Q: The target is a bacterial DUF4911 domain-containing protein, with this sequence: MRQTGKYLLSIDRKEICYLQWIIESYDGMASMRTINPINGEIEISIAPCCREDILSLIKSLQEEGSIHINKEKLY

The starting minibinder is: PSAEAVRVAEKLIGLFKFFAGGRMSRRIALMNIKHIEEMVSEENKELVEEAINIILNSEEEAKDEKKREEIYQKVLKIASEIAN

A model of the two together, with the target as the first chain:
């Protein structure tokens, strides 16, 4: 059965707005909600067909220093 | 104006702010642009492409505050035409 993936990230809180703006351009592929804005805890919900695309985006953001991931878990 | 056209116009404004502001790399901008262009109705495709080209070619000029404001006004004019 196809299921939405949940990608839990802990990032620097100042990076939340930037990441939110980026993810909003991927409507239909991913969405984001902030779990704890003080601790930088966010959740990205990823459509089943789009996992590689979204993970590649997040990796690219991390590699260029645009976000700093402290903890991560993909379900 | 359609909800889609307003959304696209807002995304173009945000794209300029982040890219010309130096916060967004060219690589990330190009990835995001792909999905912005997928939002666009056929009638607005030329305007969106025009705005994107202005934004992507702005990197060096936008370091100067006066030139950045002039470029921003060009992007706003196109965004306003899209959201008309």
């Amino acid at each position: 059965m196809r299921q939405t993936g949940k990608y839990l990230l802990s990032i620097d809180r100042k990076e939340i707005c930037y990441l939110q703006w980026i993810i909003e351009s991927y409507d239909g592929m991913a969405s984001m909600r902030t779990i704890n804005p003080i601790n930088g805890e966010i959740e990205i919900s990823i459509a089943p067909c789009c996992r590689e695309d979204i993970l590649s985006l997040i990796k690219s953001l991390q590699e260029e220093g645009s976000i700093h991931i402290n903890k991560e878990k993909l379900y | 104006p359609s909800a889609e056209a307003v959304r696209v116009a807002e995304k173009l404004i945000g794209l300029f702010k982040f890219f010309a502001g130096g916060r967004m790399s060219r690589r990330i901008a190009l990835m995001n642009i792909k999905h912005i262009e997928e939002m666009v109705s056929e009638e607005n495709k030329e305007l969106v492409e025009e705005a994107i080209n202005i934004i992507l070619n702005s990197e060096e000029e936008a370091k100067d505050e006066k030139k950045r404001e002039e470029i921003y006004q060009k992007v706003l004019k196109i965004a306003s035409e899209i959201a008309n």

A: All structures and binding outcomes here are computed predictions, not measurements.

Q: Would dropping the binder mutation F18Y mean missing a better binder?

A: Yes, keep it; it is predicted to bind better. Phe18, in the binder's first helix, rests against target Tyr18 and Trp21, and tyrosine does the same. It preserves the aromatic ring and adds a hydroxyl, which may suit a partly exposed site, though no new contact explains the gain. This variant becomes the baseline, the design that further mutations build on.

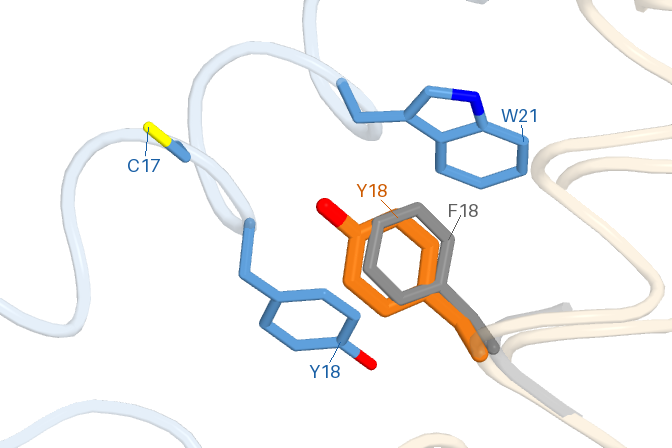
F18Y beside target Cys17, Tyr18 and Trp21, with the old side chain in gray, the new one in orange and target residues in blue. Here and below, any dashes link polar atoms that lie close in one sampled model; some don't hold up in repeat predictions, and the text doesn't count them.

Q: Should R27T be considered a gain-of-binding variant?

A: No, predicted binding is about the same. Arg27, in the binder's second helix, hydrogen-bonds to target Ser60, whereas the shorter threonine makes no lasting contact. Elsewhere, binder Arg7 gains a salt bridge to target Asp27, which may offset the loss. The baseline keeps Arg27.

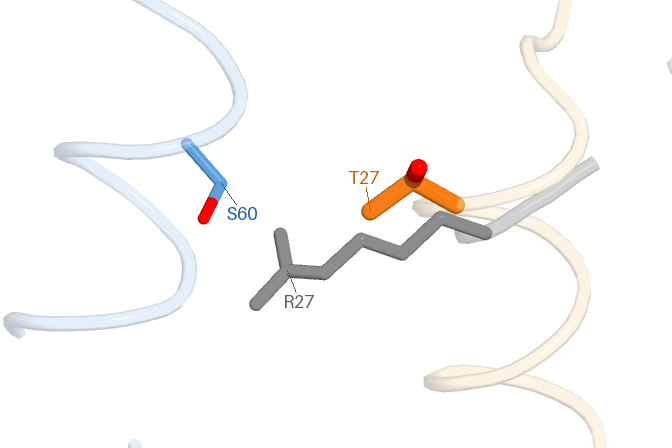
R27T shown with target Ser60.

Q: What happens to binding when the binder carries M31I?

A: It is predicted to deteriorate sharply. Met31, in the binder's second helix, lies against target Leu57. With isoleucine, the binder has no reliable placement on the target, so its contacts cannot be read. Both residues are hydrophobic, which suggests that methionine's reach and flexibility matter here.

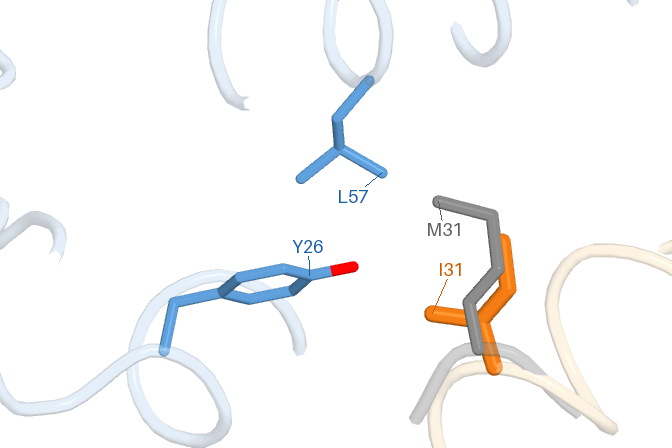
M31I near target Tyr26 and Leu57.

Q: Tell me whether L15I leaves binding better or worse than the baseline.

A: Far worse, by prediction. Leu15, in the binder's first helix, sits against target Trp21, and the variant yields no trustworthy bound structure. Isoleucine is the same size but branches closer to the backbone, so it may fit poorly against the tryptophan ring or within its own helix.

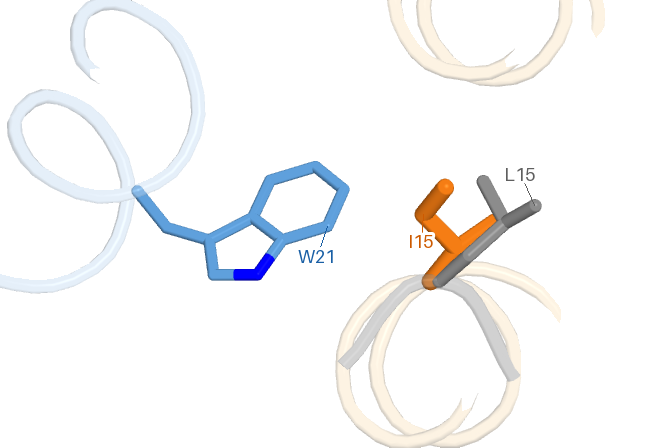
L15I with target Trp21, the variant overlaid on the earlier design's pose.

Q: If I leave S25H out, do I miss a better binder?

A: No, drop it; predicted binding declines steeply. Binder Ser25, in the loop between the first two helices, hydrogen-bonds to target Glu64. With histidine, how the proteins meet becomes uncertain. Histidine can donate a hydrogen bond too, but its bulky ring probably cannot do so from where the small hydroxyl sits.

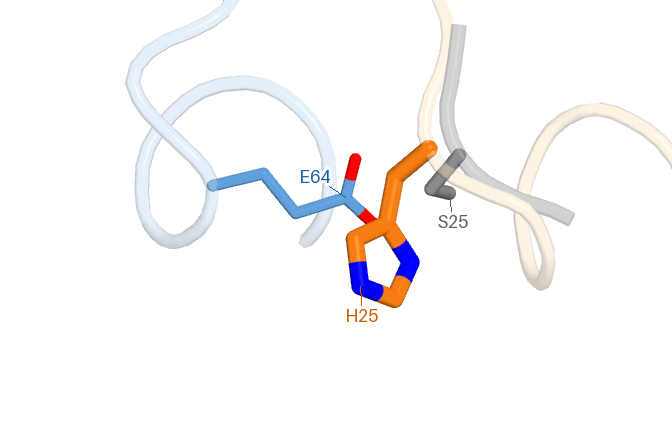
S25H alongside target Glu64.

Q: Does G14F count as a gain of binding?

A: No, it is predicted to lose binding. Gly14, in the binder's first helix, only grazes target Trp21, while phenylalanine presses against both Trp21 and Ile22. Binder Arg7 and Lys11 gain salt bridges to target Asp27, and Lys11 also hydrogen-bonds to the backbone of target Ser25. However, binder Met24 loses its contact with target Trp21. The added ring may disturb packing that is worth more than the new contacts.

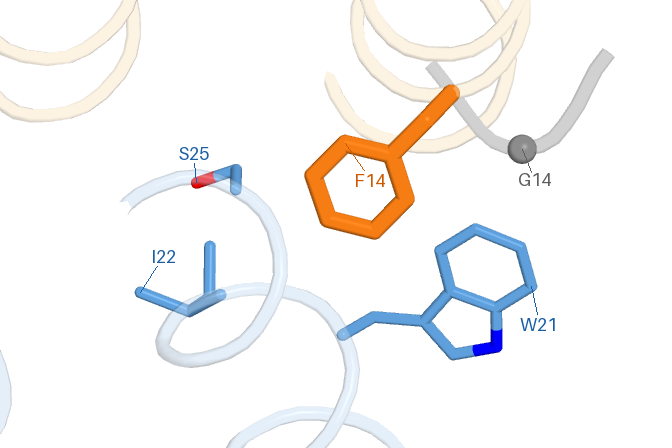
G14F with target Trp21, Ile22 and Ser25.

Q: How does binding respond to S25A?

A: It is expected to deteriorate severely. Alanine lacks the hydroxyl through which binder Ser25 bonds to target Glu64, and no dependable complex emerges. Since both a smaller and a larger residue fare badly, the hydroxyl itself probably matters, through that bond or by shaping the loop.

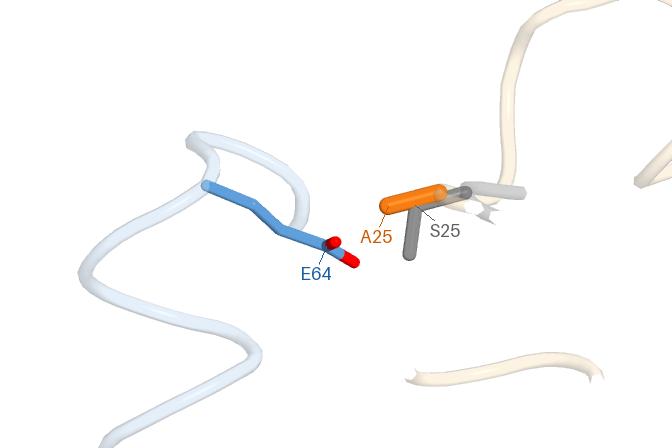
S25A alongside target Glu64.

Q: Is binding better or worse with M24F?

A: Much worse, as modelled. Met24, in the binder's loop, nestles against target Tyr18 and Trp21. With phenylalanine, the binding arrangement is unresolved. A flexible methionine can plausibly bend around those aromatic side chains in a way that a rigid ring cannot.

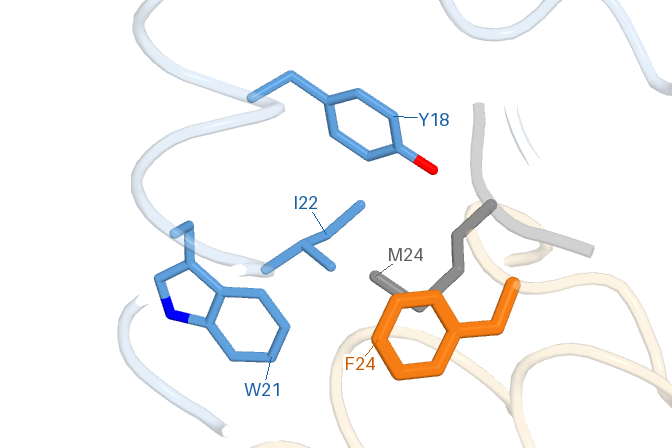
M24F near target Tyr18, Trp21 and Ile22.

Q: Would I miss a better binder by dropping Y18K?

A: No, computed binding falls a long way. Binder Tyr18 contacts target Tyr18 and Trp21; lysine keeps only the tryptophan contact and adds a hydrogen bond to target Ser25.

The effects spread. Binder Lys11 gains a hydrogen bond to the backbone of target Ser25, and binder Arg23 and Arg27 settle against target Trp21 and Ser60, respectively. But binder Met24 leaves target Tyr18 and Trp21, and binder His35 leaves target Tyr26. The ring at binder position 18 seems to organize the surrounding packing, and the baseline retains it.

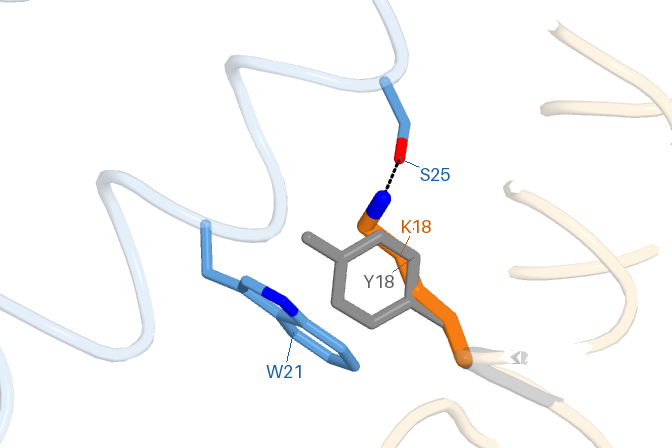
Y18K with target Trp21 and Ser25, the old binder overlaid on the new pose.

Q: Should H35Q be considered a gain-of-binding variant?

A: Yes, it is predicted to gain binding. His35, in the binder's second helix, lies against target Ser25 and Tyr26, and glutamine preserves those contacts. Nearby, binder Asn32 gains a hydrogen bond to the backbone of target Ile22. The slimmer, more flexible glutamine may let this helix seat better. H35Q joins F18Y in the baseline.

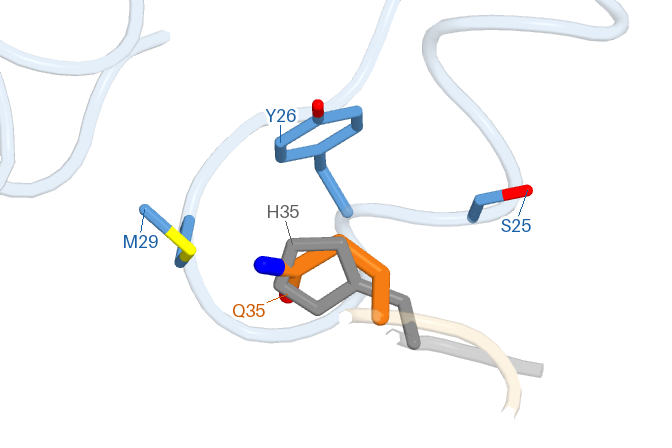
H35Q beside target Ser25, Tyr26 and Met29.

Q: What happens when the binder carries I28Y?

A: Predicted binding deteriorates greatly. Ile28, in the binder's second helix, fits against target Leu61 and Glu64. The tyrosine variant cannot be placed on the target with confidence. Its long ring and polar tip are probably too much for a space that suits a compact aliphatic group.

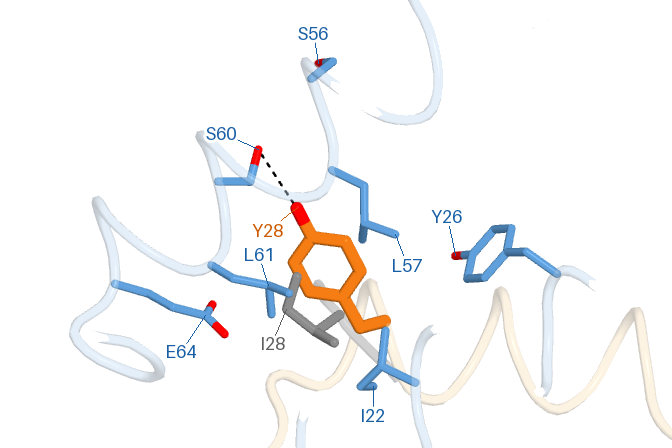
I28Y with target Ile22, Tyr26, Ser56, Leu57, Ser60, Leu61 and Glu64.

Q: Does K11Y leave binding better or worse than the baseline?

A: Far worse, in the prediction. Lys11, in the binder's first helix, runs along target Trp21 and Ser25, hydrogen-bonding to that serine and to the tryptophan's backbone. Tyrosine instead lies against target Glu24 and Ser25 and bonds to the Glu24 backbone. Binder Asn32 also loses its bond to target Ile22, and binder Gln35 its contact with target Ser25. The rigid, neutral ring apparently cannot reproduce lysine's fit.

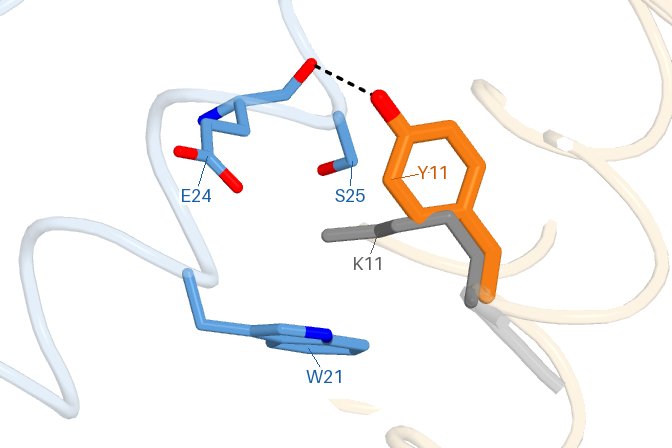
K11Y near target Trp21, Glu24 and Ser25.

Q: Would leaving out K11R mean missing a better binder?

A: Yes, keep it; it is predicted to bind better. Binder Arg11 retains lysine's packing and hydrogen bonds at target Trp21 and Ser25, and also rests against target Glu24, forming a salt bridge. Its longer reach and broad guanidinium group likely let it serve these partners together. The baseline is now F18Y/H35Q/K11R.

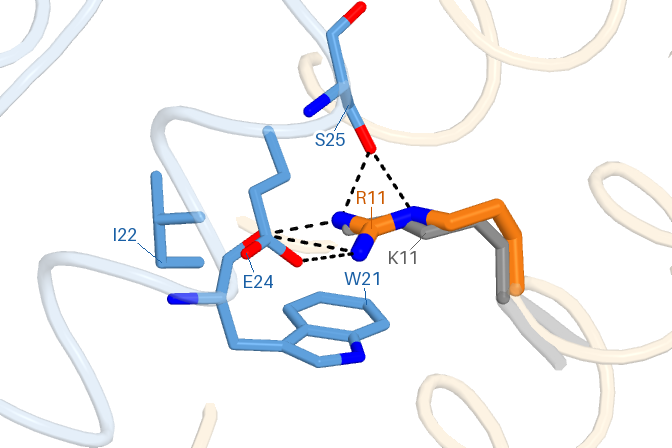
K11R with target Trp21, Ile22, Glu24 and Ser25.

Q: Is R11H a gain-of-binding variant?

A: No, it shows a large predicted loss. Histidine still touches target Trp21 and Ser25, but arginine's hydrogen bonds and its salt bridge to target Glu24 disappear. Histidine is shorter and mostly uncharged, and the result suggests that packing alone is insufficient here.

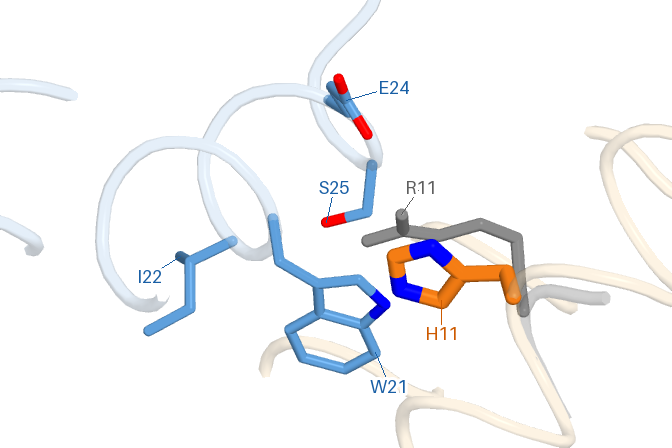
R11H with target Trp21, Ile22, Glu24 and Ser25.

Q: What does N32L do to binding?

A: It is predicted to stay about level. Asn32, in the binder's second helix, contacts target Trp21 and hydrogen-bonds to target Ser25 and the Ile22 backbone. Leucine instead makes nonpolar contact with target Trp21, Ile22 and Tyr26. Binder Arg27 gains a salt bridge to target Glu63 and binder Ile28 meets target Ser60, while binder Leu15 loses touch with target Trp21. The gains and losses seem to cancel, and the baseline keeps Asn32.

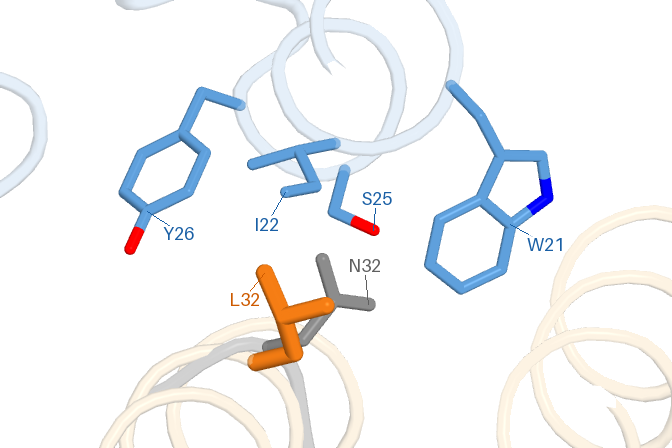
N32L beside target Trp21, Ile22, Ser25 and Tyr26.

Q: Tell me whether R11A makes binding better or worse.

A: Much worse, as computed. Alanine only brushes target Trp21, giving up arginine's hydrogen bonds and its salt bridge to target Glu24. Binder Leu15 also parts from target Trp21, and binder Gln35 from target Ser25. A long side chain at position 11 may therefore help hold neighboring contacts in place.

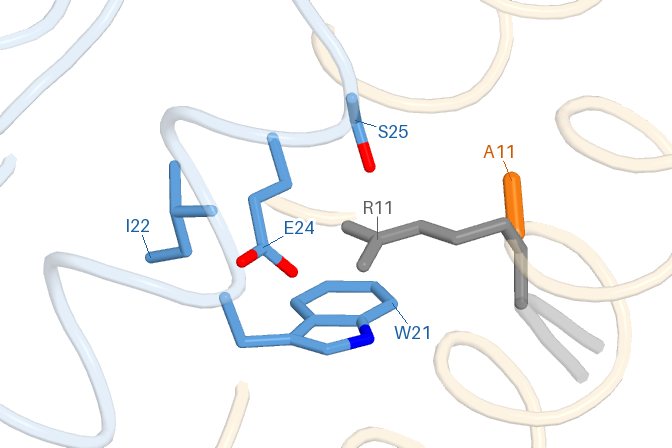
R11A with target Trp21, Ile22, Glu24 and Ser25.

Q: If I drop Q35W, do I miss a better binder?

A: No, drop it; predicted binding declines sharply. Binder Gln35 contacts target Ser25 and Tyr26, whereas tryptophan contacts target Tyr26 and Met29. A baseline salt bridge between binder Arg7 and target Asp27 is lost too. The large ring may shift how this end of the binder sits.

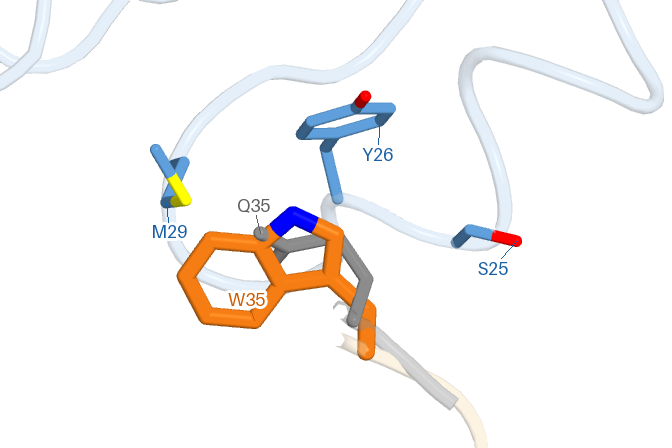
Q35W beside target Ser25, Tyr26 and Met29.

Q: Which design ranks best overall?

A: K11R/F18Y/H35Q, which has a confidently modelled interface and is predicted to bind far better than the start. Its sequence is: PSAEAVRVAERLIGLFKYFAGGRMSRRIALMNIKQIEEMVSEENKELVEEAINIILNSEEEAKDEKKREEIYQKVLKIASEIAN

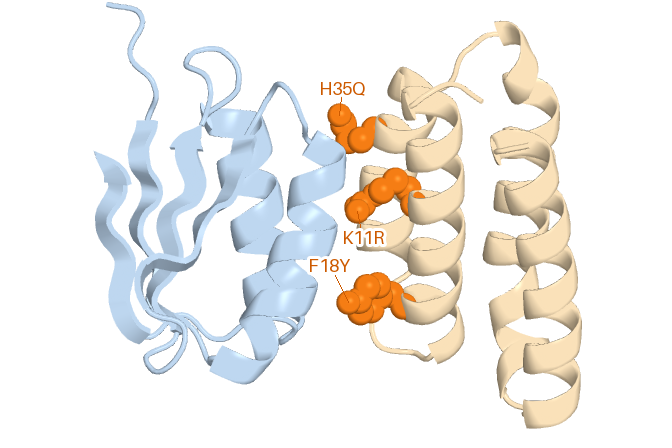
The final complex, with the target in pale blue, the binder in pale orange and the side chains changed by K11R/F18Y/H35Q as orange spheres.

Q: What does this target want from a binder?

A: The predictions favor close, shape-matched packing around target Tyr18 and Trp21. On the binder, that means an aromatic residue at 18, preferably tyrosine, together with Leu15 and a flexible Met24. Binder position 11 does best with a long, positive hydrogen-bond donor, especially arginine, which engages target Trp21, Glu24 and Ser25. At binder position 35, glutamine suits target Ser25 and Tyr26 better than histidine or tryptophan does.

Further along the target, the predictions favor binder Met31 against target Leu57, binder Ile28 against target Leu61, and binder Ser25 bonding to target Glu64. There is more freedom at binder positions 27 and 32, which tolerate threonine and leucine, respectively.

They argue against large rings at binder positions 11, 14, 24, 28 and 35, isoleucine at 15 or 31, lysine at 18, and losing either the hydroxyl at 25 or the long, charged side chain at 11. Each predicted improvement is a modest change that preserves the contacts its position already makes.